Substitutions in an Antibody Fv Designed Against an HTH iclR-Type Protein

The target was an HTH iclR-type domain-containing protein from Candidatus Aenigmatarchaeota archaeon, possibly a single domain of it.

Target sequence: MDKKGHYRKTIKNVMQILSLLKKYDKTGELLTVSKISKLTGLHKWTVSRTLDLHMQSFVEITIPDGFEDVGLNIKFVRLRNPDITKEQVLRLLKLRTLTF

Starting Fv, with VH and VL each numbered sequentially: VH: EVQLQQSGAEVVRSGASVKLSCTASGFPFIIFYMHWVKQRPEKGLEWIGWIFANIKQEYVPKFQGKATMTADTSSNTAYLQLSSLTSEDTAVYYCNALFDLTGDDEDYWGQGTLVTVSA VL: DIVMTQSQKFMSTSVGDRVSITCKASQNVDNFLAWYQQKPGQSPKLMIYSATNRYTGVPDRFTGSGSGTDFTLTISNMQSEDLADYFCQQYYVAVRTFGAGTKLELK

Predicted structure:
Amino acid sequence: MDKKGHYRKTIKNVMQILSLLKKYDKTGELLTVSKISKLTGLHKWTVSRTLDLHMQSFVEITIPDGFEDVGLNIKFVRLRNPDITKEQVLRLLKLRTLTF
Amino acid sequence: EVQLQQSGAEVVRSGASVKLSCTASGFPFIIFYMHWVKQRPEKGLEWIGWIFANIKQEYVPKFQGKATMTADTSSNTAYLQLSSLTSEDTAVYYCNALFDLTGDDEDYWGQGTLVTVSA
Amino acid sequence: DIVMTQSQKFMSTSVGDRVSITCKASQNVDNFLAWYQQKPGQSPKLMIYSATNRYTGVPDRFTGSGSGTDFTLTISNMQSEDLADYFCQQYYVAVRTFGAGTKLELK
């Protein structure tokens, strides 16, 4: 996959996760990387990598205390600003990828 | 097997308080949302709120001040306290646990606790 | 609060019938809609979530449909064990609400 193909796939993955985060902000439920993986169909590693590499400026990832005692590696994901627009996200992604 | 065991029926006087319990077995309490649901005789289901560990809780506005949800993770027990009881509080109260944190959709209900408020 | 309306309080039916129970939301709830079954003397049980997804162990004669504001639970080939109260619930916003319920009765 060439550099433009990786860029398009990255944008697609970000937009899938963004759409889900915006929907679940209203429900009051906390989303995990595992739940995002199931709802999007993306592998957990793809979700985690996309969040870590491309979305940190507009998402918050929290690792709660106490879940390791029950064998769970839980990461909660939420939007820093629930009102962020797709155009604002695209602008942030374009700035990160200008060196490709 | 996963089970939610609720405390026994209560008969209490108007104006008093009552504290109901819901104990989980077969899974760690910390990993699920505990919902509380009220059902009056001949009435439908009424959502009271949820509590998730010590992290978050949410109430329907009309139950704020009436109901207080707490959790004790060491005993795998959730509690619902009802204060200033009136005849409107006579109902069956259910606890309902949802497992959503790992992406598995699991739905468990307690057997219900009847609270009867007498004059 | 989002009001969930089940316009039929009671529905008379017979074994083998196709039954449709409706639920209308006062505003868009997307597909954040669940259906619960409650038999006499029992706790409610989840039947359908996300408007159309059957919960584990639910017979395939139960079908959820709809999105937005208008939702339907359909029971094809109704069985005697399906006689129960059925409640819709929205979980689109933090304050969850149930419909008033629809009771299936034998004709």

All structures and binding outcomes described here were computed, not measured.

Round 1. The substitutions G103D and D105S, both in VH CDR-H3, were together predicted to be neutral for binding. VH Asp103 packed against target Lys38 and hydrogen-bonded to it through the backbone, where glycine had only grazed it. However, VH Ser105 gave up a salt bridge to target Lys35, and VH Asp104 lost its bridge to Lys38. Gains and losses may have cancelled, and the starting Fv remained the working design.

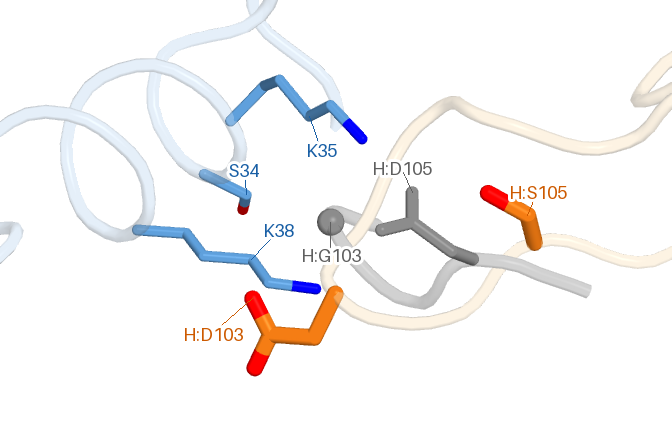
VH G103D and D105S beside target Ser34, Lys35 and Lys38, with old side chains gray, new ones orange and target residues blue. Each close-up shows one of several predicted models, with close polar atoms joined by dashes; the discussion ignores those that don't recur across predictions.

Round 2. With VH D100T and VL Y91L, the Fv was predicted to bind more tightly. VH Asp100 had formed a salt bridge with target Lys35, but lay close to the like charge of target Glu29. The uncharged threonine hydrogen-bonded to Lys35 through both side chain and backbone, and VH Thr102 came to rest on target Ser34. In CDR-L3, VL Leu91 only brushed target Thr27, as tyrosine had. Relief of repulsion was a plausible explanation, although neither substitution was tested alone. Both entered the working design.

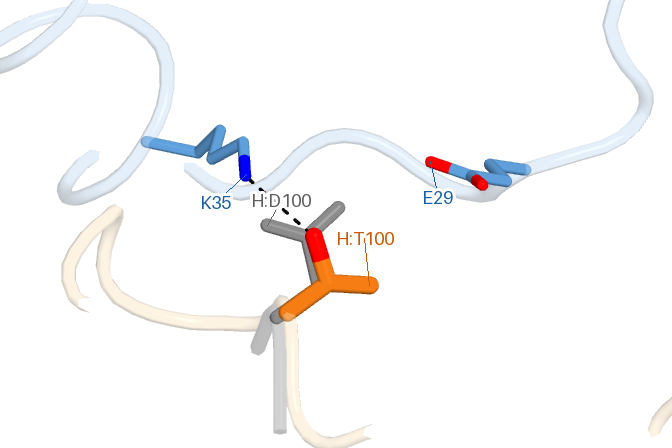
VH D100T with target Glu29 and Lys35.

Round 3. The variant carrying VH F32Y and VL L91S had a higher predicted affinity than the working design. Position 32, in CDR-H1, made no lasting target contact with either ring, and VL Ser91 remained at the fringe of target Thr27. VH Leu101 even lost its packing on target Phe67 and Phe76, and VH Asp105 its salt bridge to target Lys35. The contacts did not explain the gain. Both substitutions were carried forward.

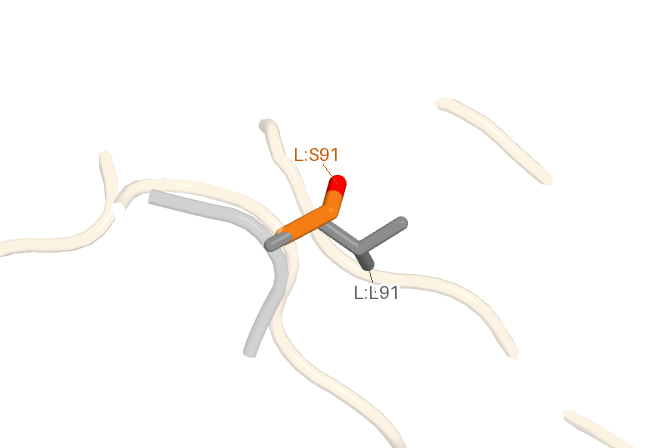
VL L91S, with no target residue near enough to be drawn.

Round 4. Once VH N54K and F99Y were introduced, modelled binding became neither tighter nor weaker. Position 54, in CDR-H2, stayed clear of the target. Phe99, in CDR-H3, had packed against target Leu72, which tyrosine only grazed. VH Thr100 lost its backbone hydrogen bond to target Lys35, but VH Gly103 gained one, and the Asp105–Lys35 and Leu101–Phe76 contacts returned, perhaps in compensation. Neither substitution was kept.

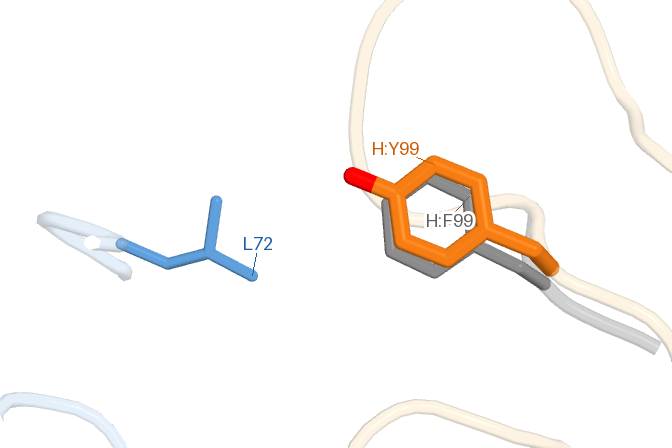
VH F99Y with target Leu72.

Round 5. VH A53S and D105Y had essentially no effect on predicted binding. Position 53, in CDR-H2, made no steady contact before or after, and Tyr105 lost the aspartate's marginal contact with target Lys35. Together with round 1, this suggested that position 105 contributed little. The working design was unchanged.

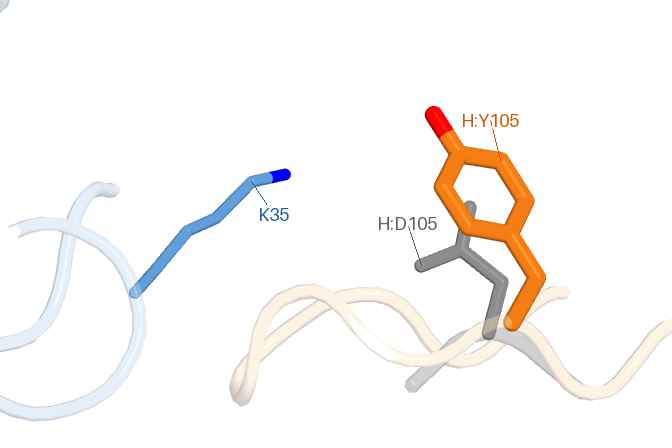
VH D105Y with target Lys35.

Round 6. With VH T100I and VL V93L, the Fv was expected to bind less tightly. VH Ile100 kept the backbone hydrogen bond to target Lys35, but had no hydroxyl for the side-chain bond and packed against target Glu29. VL Leu93, in CDR-L3, packed on target Lys26, which valine had only skimmed. A hydrocarbon side chain probably suited the charged surroundings of position 100 poorly. The pair was discarded.

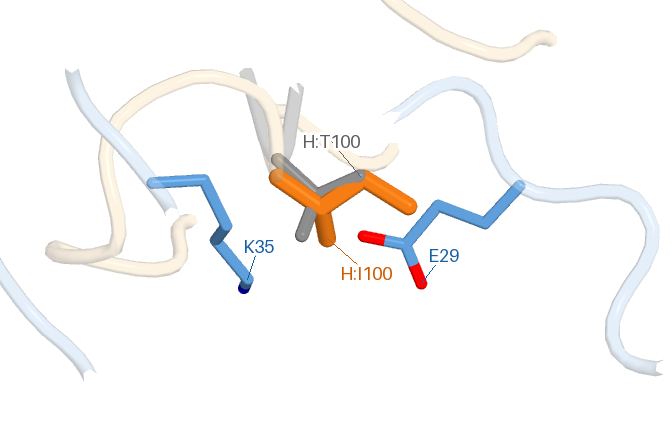
VH T100I with target Glu29 and Lys35.

Round 7. The predicted affinity of the VH F99V, T100F variant was far below that of the working design. The shorter Val99 no longer reached target Leu72. Phe100 exchanged both hydrogen bonds to target Lys35 for packing on target Thr32, Phe67 and Phe76. VH Leu101 stopped packing on Thr32 and met Leu72, which VH Ile31 released. The new ring appeared to have rearranged existing contacts, and neither substitution was retained.

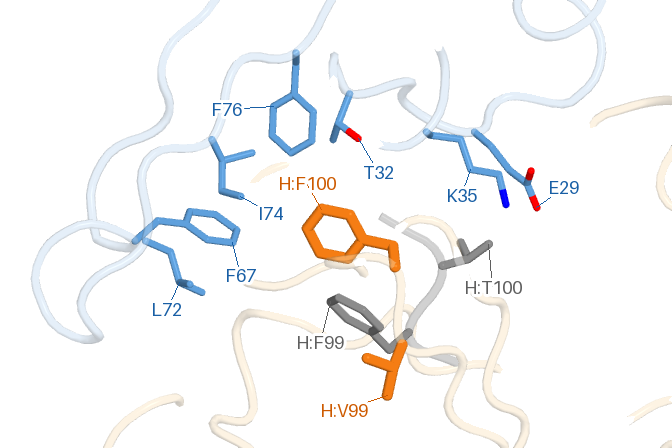
VH T100F and F99V with target Glu29, Thr32, Lys35, Phe67, Leu72, Ile74 and Phe76.

Round 8. Once VH F99M and VL D30W were introduced, the Fv became a much weaker binder in the model. Flexible methionine did not reproduce the ring's packing on target Leu72. VL Asp30, in CDR-L1, had formed a salt bridge with target Lys23, whereas tryptophan found no steady partner. VH Thr100 also lost both bonds to target Lys35. Either substitution could have been responsible, and both were dropped.

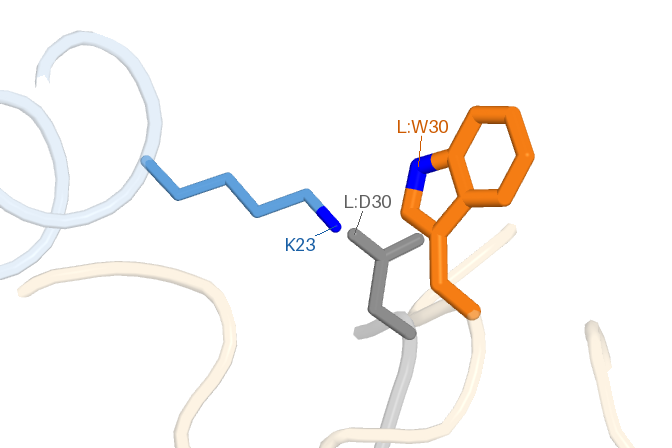
VL D30W with target Lys23.

Round 9. VH E58N together with VL D30Y was predicted to be strongly detrimental. The variant could not be placed reliably on the target, so its contacts were unknown. VH Glu58, in CDR-H2, had only brushed target Gly28, making loss of the VL Asp30 charge opposite target Lys23 the likelier cause. The working design stood.

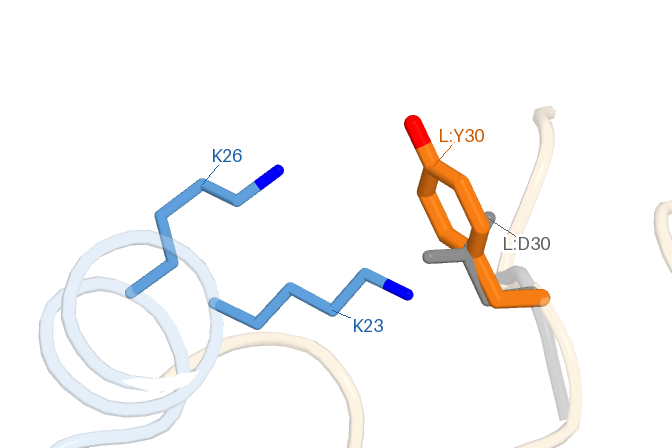
VL D30Y, overlaid on the working design's pose, with target Lys23 and Lys26.

Round 10. With VH F29I and F52L, the Fv bound more tightly in the prediction. Position 29, in CDR-H1, made no steady target contact in either form. Phe52, in CDR-H2, had packed on target Leu30, Phe67 and Phe76, while leucine only lightly touched Leu30 and Phe76. However, VH Leu101 regained its packing on both target phenylalanines, and VH Ile30 added target Gly66. The smaller side chain may have let neighbouring loops settle onto this hydrophobic patch, though its effect was not separated from that of F29I. Both joined the working design.

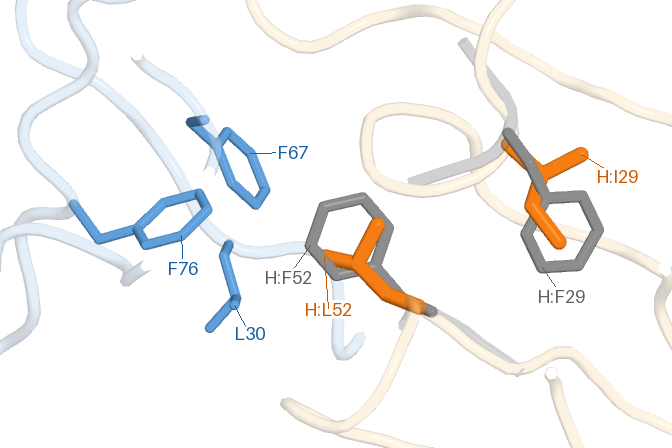
VH F52L and F29I with target Leu30, Phe67 and Phe76.

Round 11. The variant with VH I31R and VL D30G had a much lower computed affinity, and no trustworthy binding arrangement emerged. VH Ile31, in CDR-H1, had packed on target Phe67 and Leu72, a nonpolar surface unlikely to welcome arginine's charge. Glycine meanwhile could not form the salt bridge to target Lys23. Neither substitution was adopted.

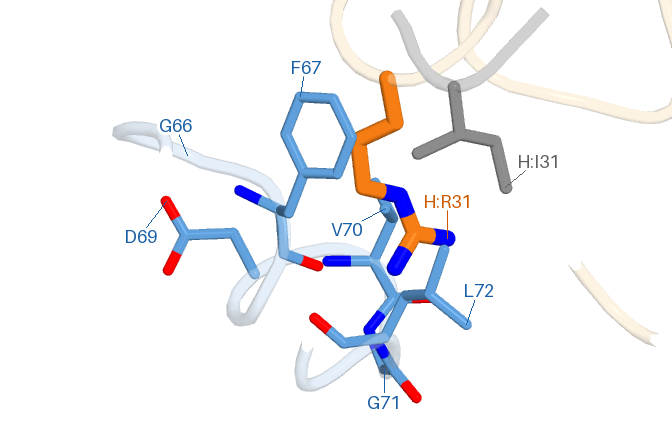
VH I31R, overlaid on the working design's pose, with target Gly66, Phe67, Asp69, Val70, Gly71 and Leu72.

Round 12. Once VH I31L and VL S91N were introduced, predicted binding became far weaker. VH Leu31 still packed on target Phe67 and Leu72, and VL Asn91 added only a glancing contact with target Glu29 to that with Thr27. The losses lay in CDR-H3, where Phe99 left Leu72 and Thr100 lost both bonds to target Lys35. A small change of shape at either site may have disturbed that loop. The pair was set aside.

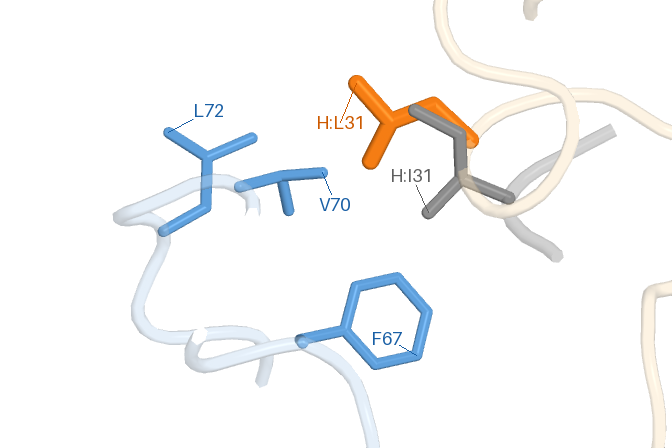
VH I31L with target Phe67, Val70 and Leu72.

Round 13. VH K56R with VL S91R was predicted to be detrimental. In CDR-H2, Arg56 preserved the lysine's hydrogen bond to the backbone of target Gly28, but packed on Gly28 instead of target Leu30. VL Arg91, despite its length, still only skimmed target Thr27. VH Thr100 lost its side-chain bond to target Lys35, and VH Leu101 its packing on target Phe67, so the cost may again have been indirect. Neither arginine was kept.

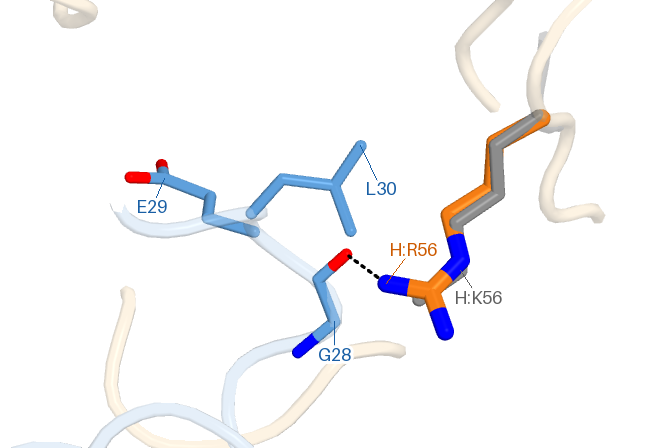
VH K56R with target Gly28, Glu29 and Leu30.

Round 14. With VL D30K and A94Y, the Fv was expected to bind much less tightly, and its position on the target became uncertain. Lysine put a positive charge where aspartate had paired with target Lys23. VL Ala94, in CDR-L3, had made a backbone-to-backbone hydrogen bond with target Lys26, a close approach that a bulky ring might obstruct. Both substitutions were discarded.

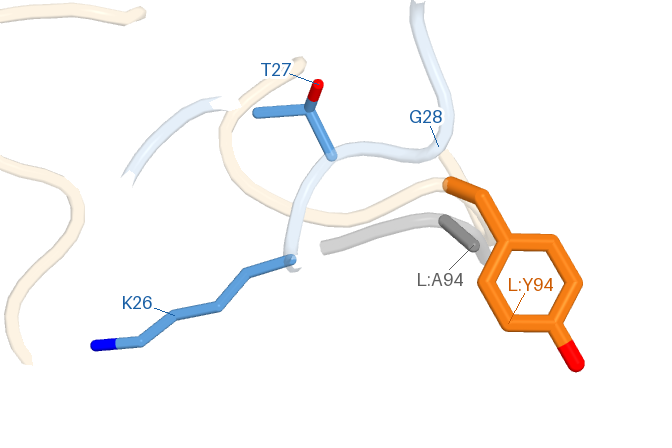
VL A94Y, overlaid on the working design's pose, with target Lys26, Thr27 and Gly28.

Round 15. The predicted affinity of the VH G103D, VL D30S variant was far lower than that of the working design. VH Asp103 engaged target Lys38 as in round 1 and added a salt bridge to target Lys44. Among other gains, VH Asp105 bridged to Lys38 and VL Asn31 hydrogen-bonded to target Lys23. However, VL Ser30 lost the salt bridge to Lys23, and VH Ile30, Phe99 and Thr100 each lost a contact. Because G103D had been tolerated in an earlier pairing, D30S was the likelier cause. Neither was carried forward.

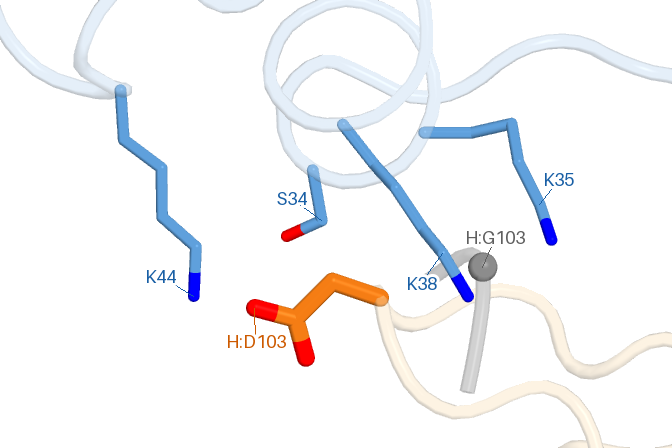
VH G103D with target Ser34, Lys35, Lys38 and Lys44.

Round 16. Once VH T100D and VL Y92D were introduced, the Fv became a far weaker binder in the model. VL Asp92, in CDR-L3, replaced the tyrosine's hydrogen bond to target Lys26 with a salt bridge, and VL Val93 packed on the same lysine. The restored VH Asp100, however, made no steady contact, while VH Phe99 and Thr102 left target Leu72 and Ser34. This agreed with round 2 in suggesting that a negative charge suited position 100 poorly, although losing the tyrosine may also have mattered. The working design was retained.

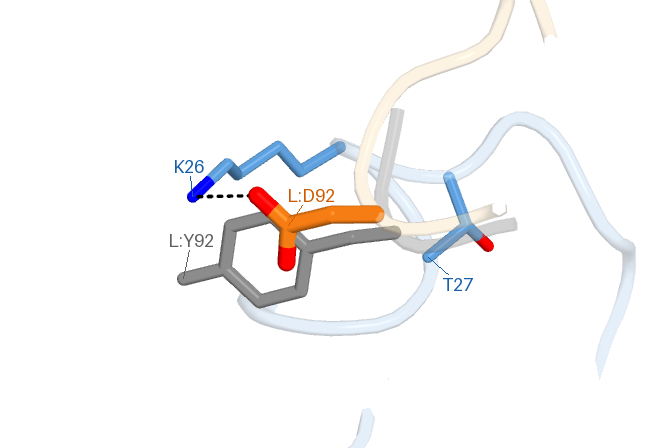
VL Y92D with target Lys26 and Thr27.

The best design overall was that of round 10, carrying VH F29I, F32Y, F52L and D100T and VL Y91S. Its interface was modelled with confidence, and its predicted binding was far stronger than that of the starting Fv.

Final sequence: VH: EVQLQQSGAEVVRSGASVKLSCTASGFPIIIYYMHWVKQRPEKGLEWIGWILANIKQEYVPKFQGKATMTADTSSNTAYLQLSSLTSEDTAVYYCNALFTLTGDDEDYWGQGTLVTVSA VL: DIVMTQSQKFMSTSVGDRVSITCKASQNVDNFLAWYQQKPGQSPKLMIYSATNRYTGVPDRFTGSGSGTDFTLTISNMQSEDLADYFCQQSYVAVRTFGAGTKLELK

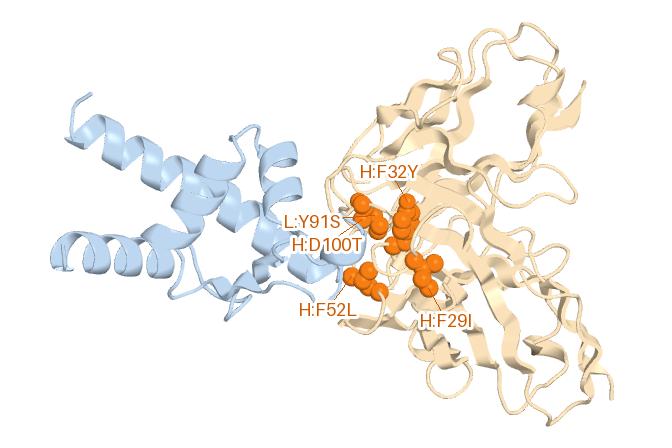
The final complex, with the target pale blue, the Fv pale orange and side chains differing from the start as orange spheres.

Since substitutions always came in pairs, preferences at single positions remained inferences. On the target's hydrophobic surface of Phe67, Val70, Leu72 and Phe76, the predictions favored nonpolar VH side chains: Pro28, Ile30, Ile31, Ile55, Leu101 and an aromatic ring at 99, with the smaller leucine nearby at 52. Beside target Glu29 and Lys35, they favored a small, uncharged hydrogen-bonding residue, threonine, at VH 100. Opposite target Lys23 they favored VL Asp30, every replacement of which accompanied a large predicted loss.

The favored design also paired VH Asp104 with target Lys38 and VL Arg96 with target Glu29. It packed VL Phe32 against the helix bearing Lys23, and held target residues 26 to 30 through hydrogen bonds from VL Tyr92, Ala94 and Arg96 and VH Tyr33 and Lys56. The predictions argued against a charge or large hydrophobic group at VH 100, a nonaromatic residue at VH 99, and replacing VH Ile31 or VL Ser91. They did not reward new salt bridges gained while CDR-H3 lost its hold on target Lys35 and Leu72.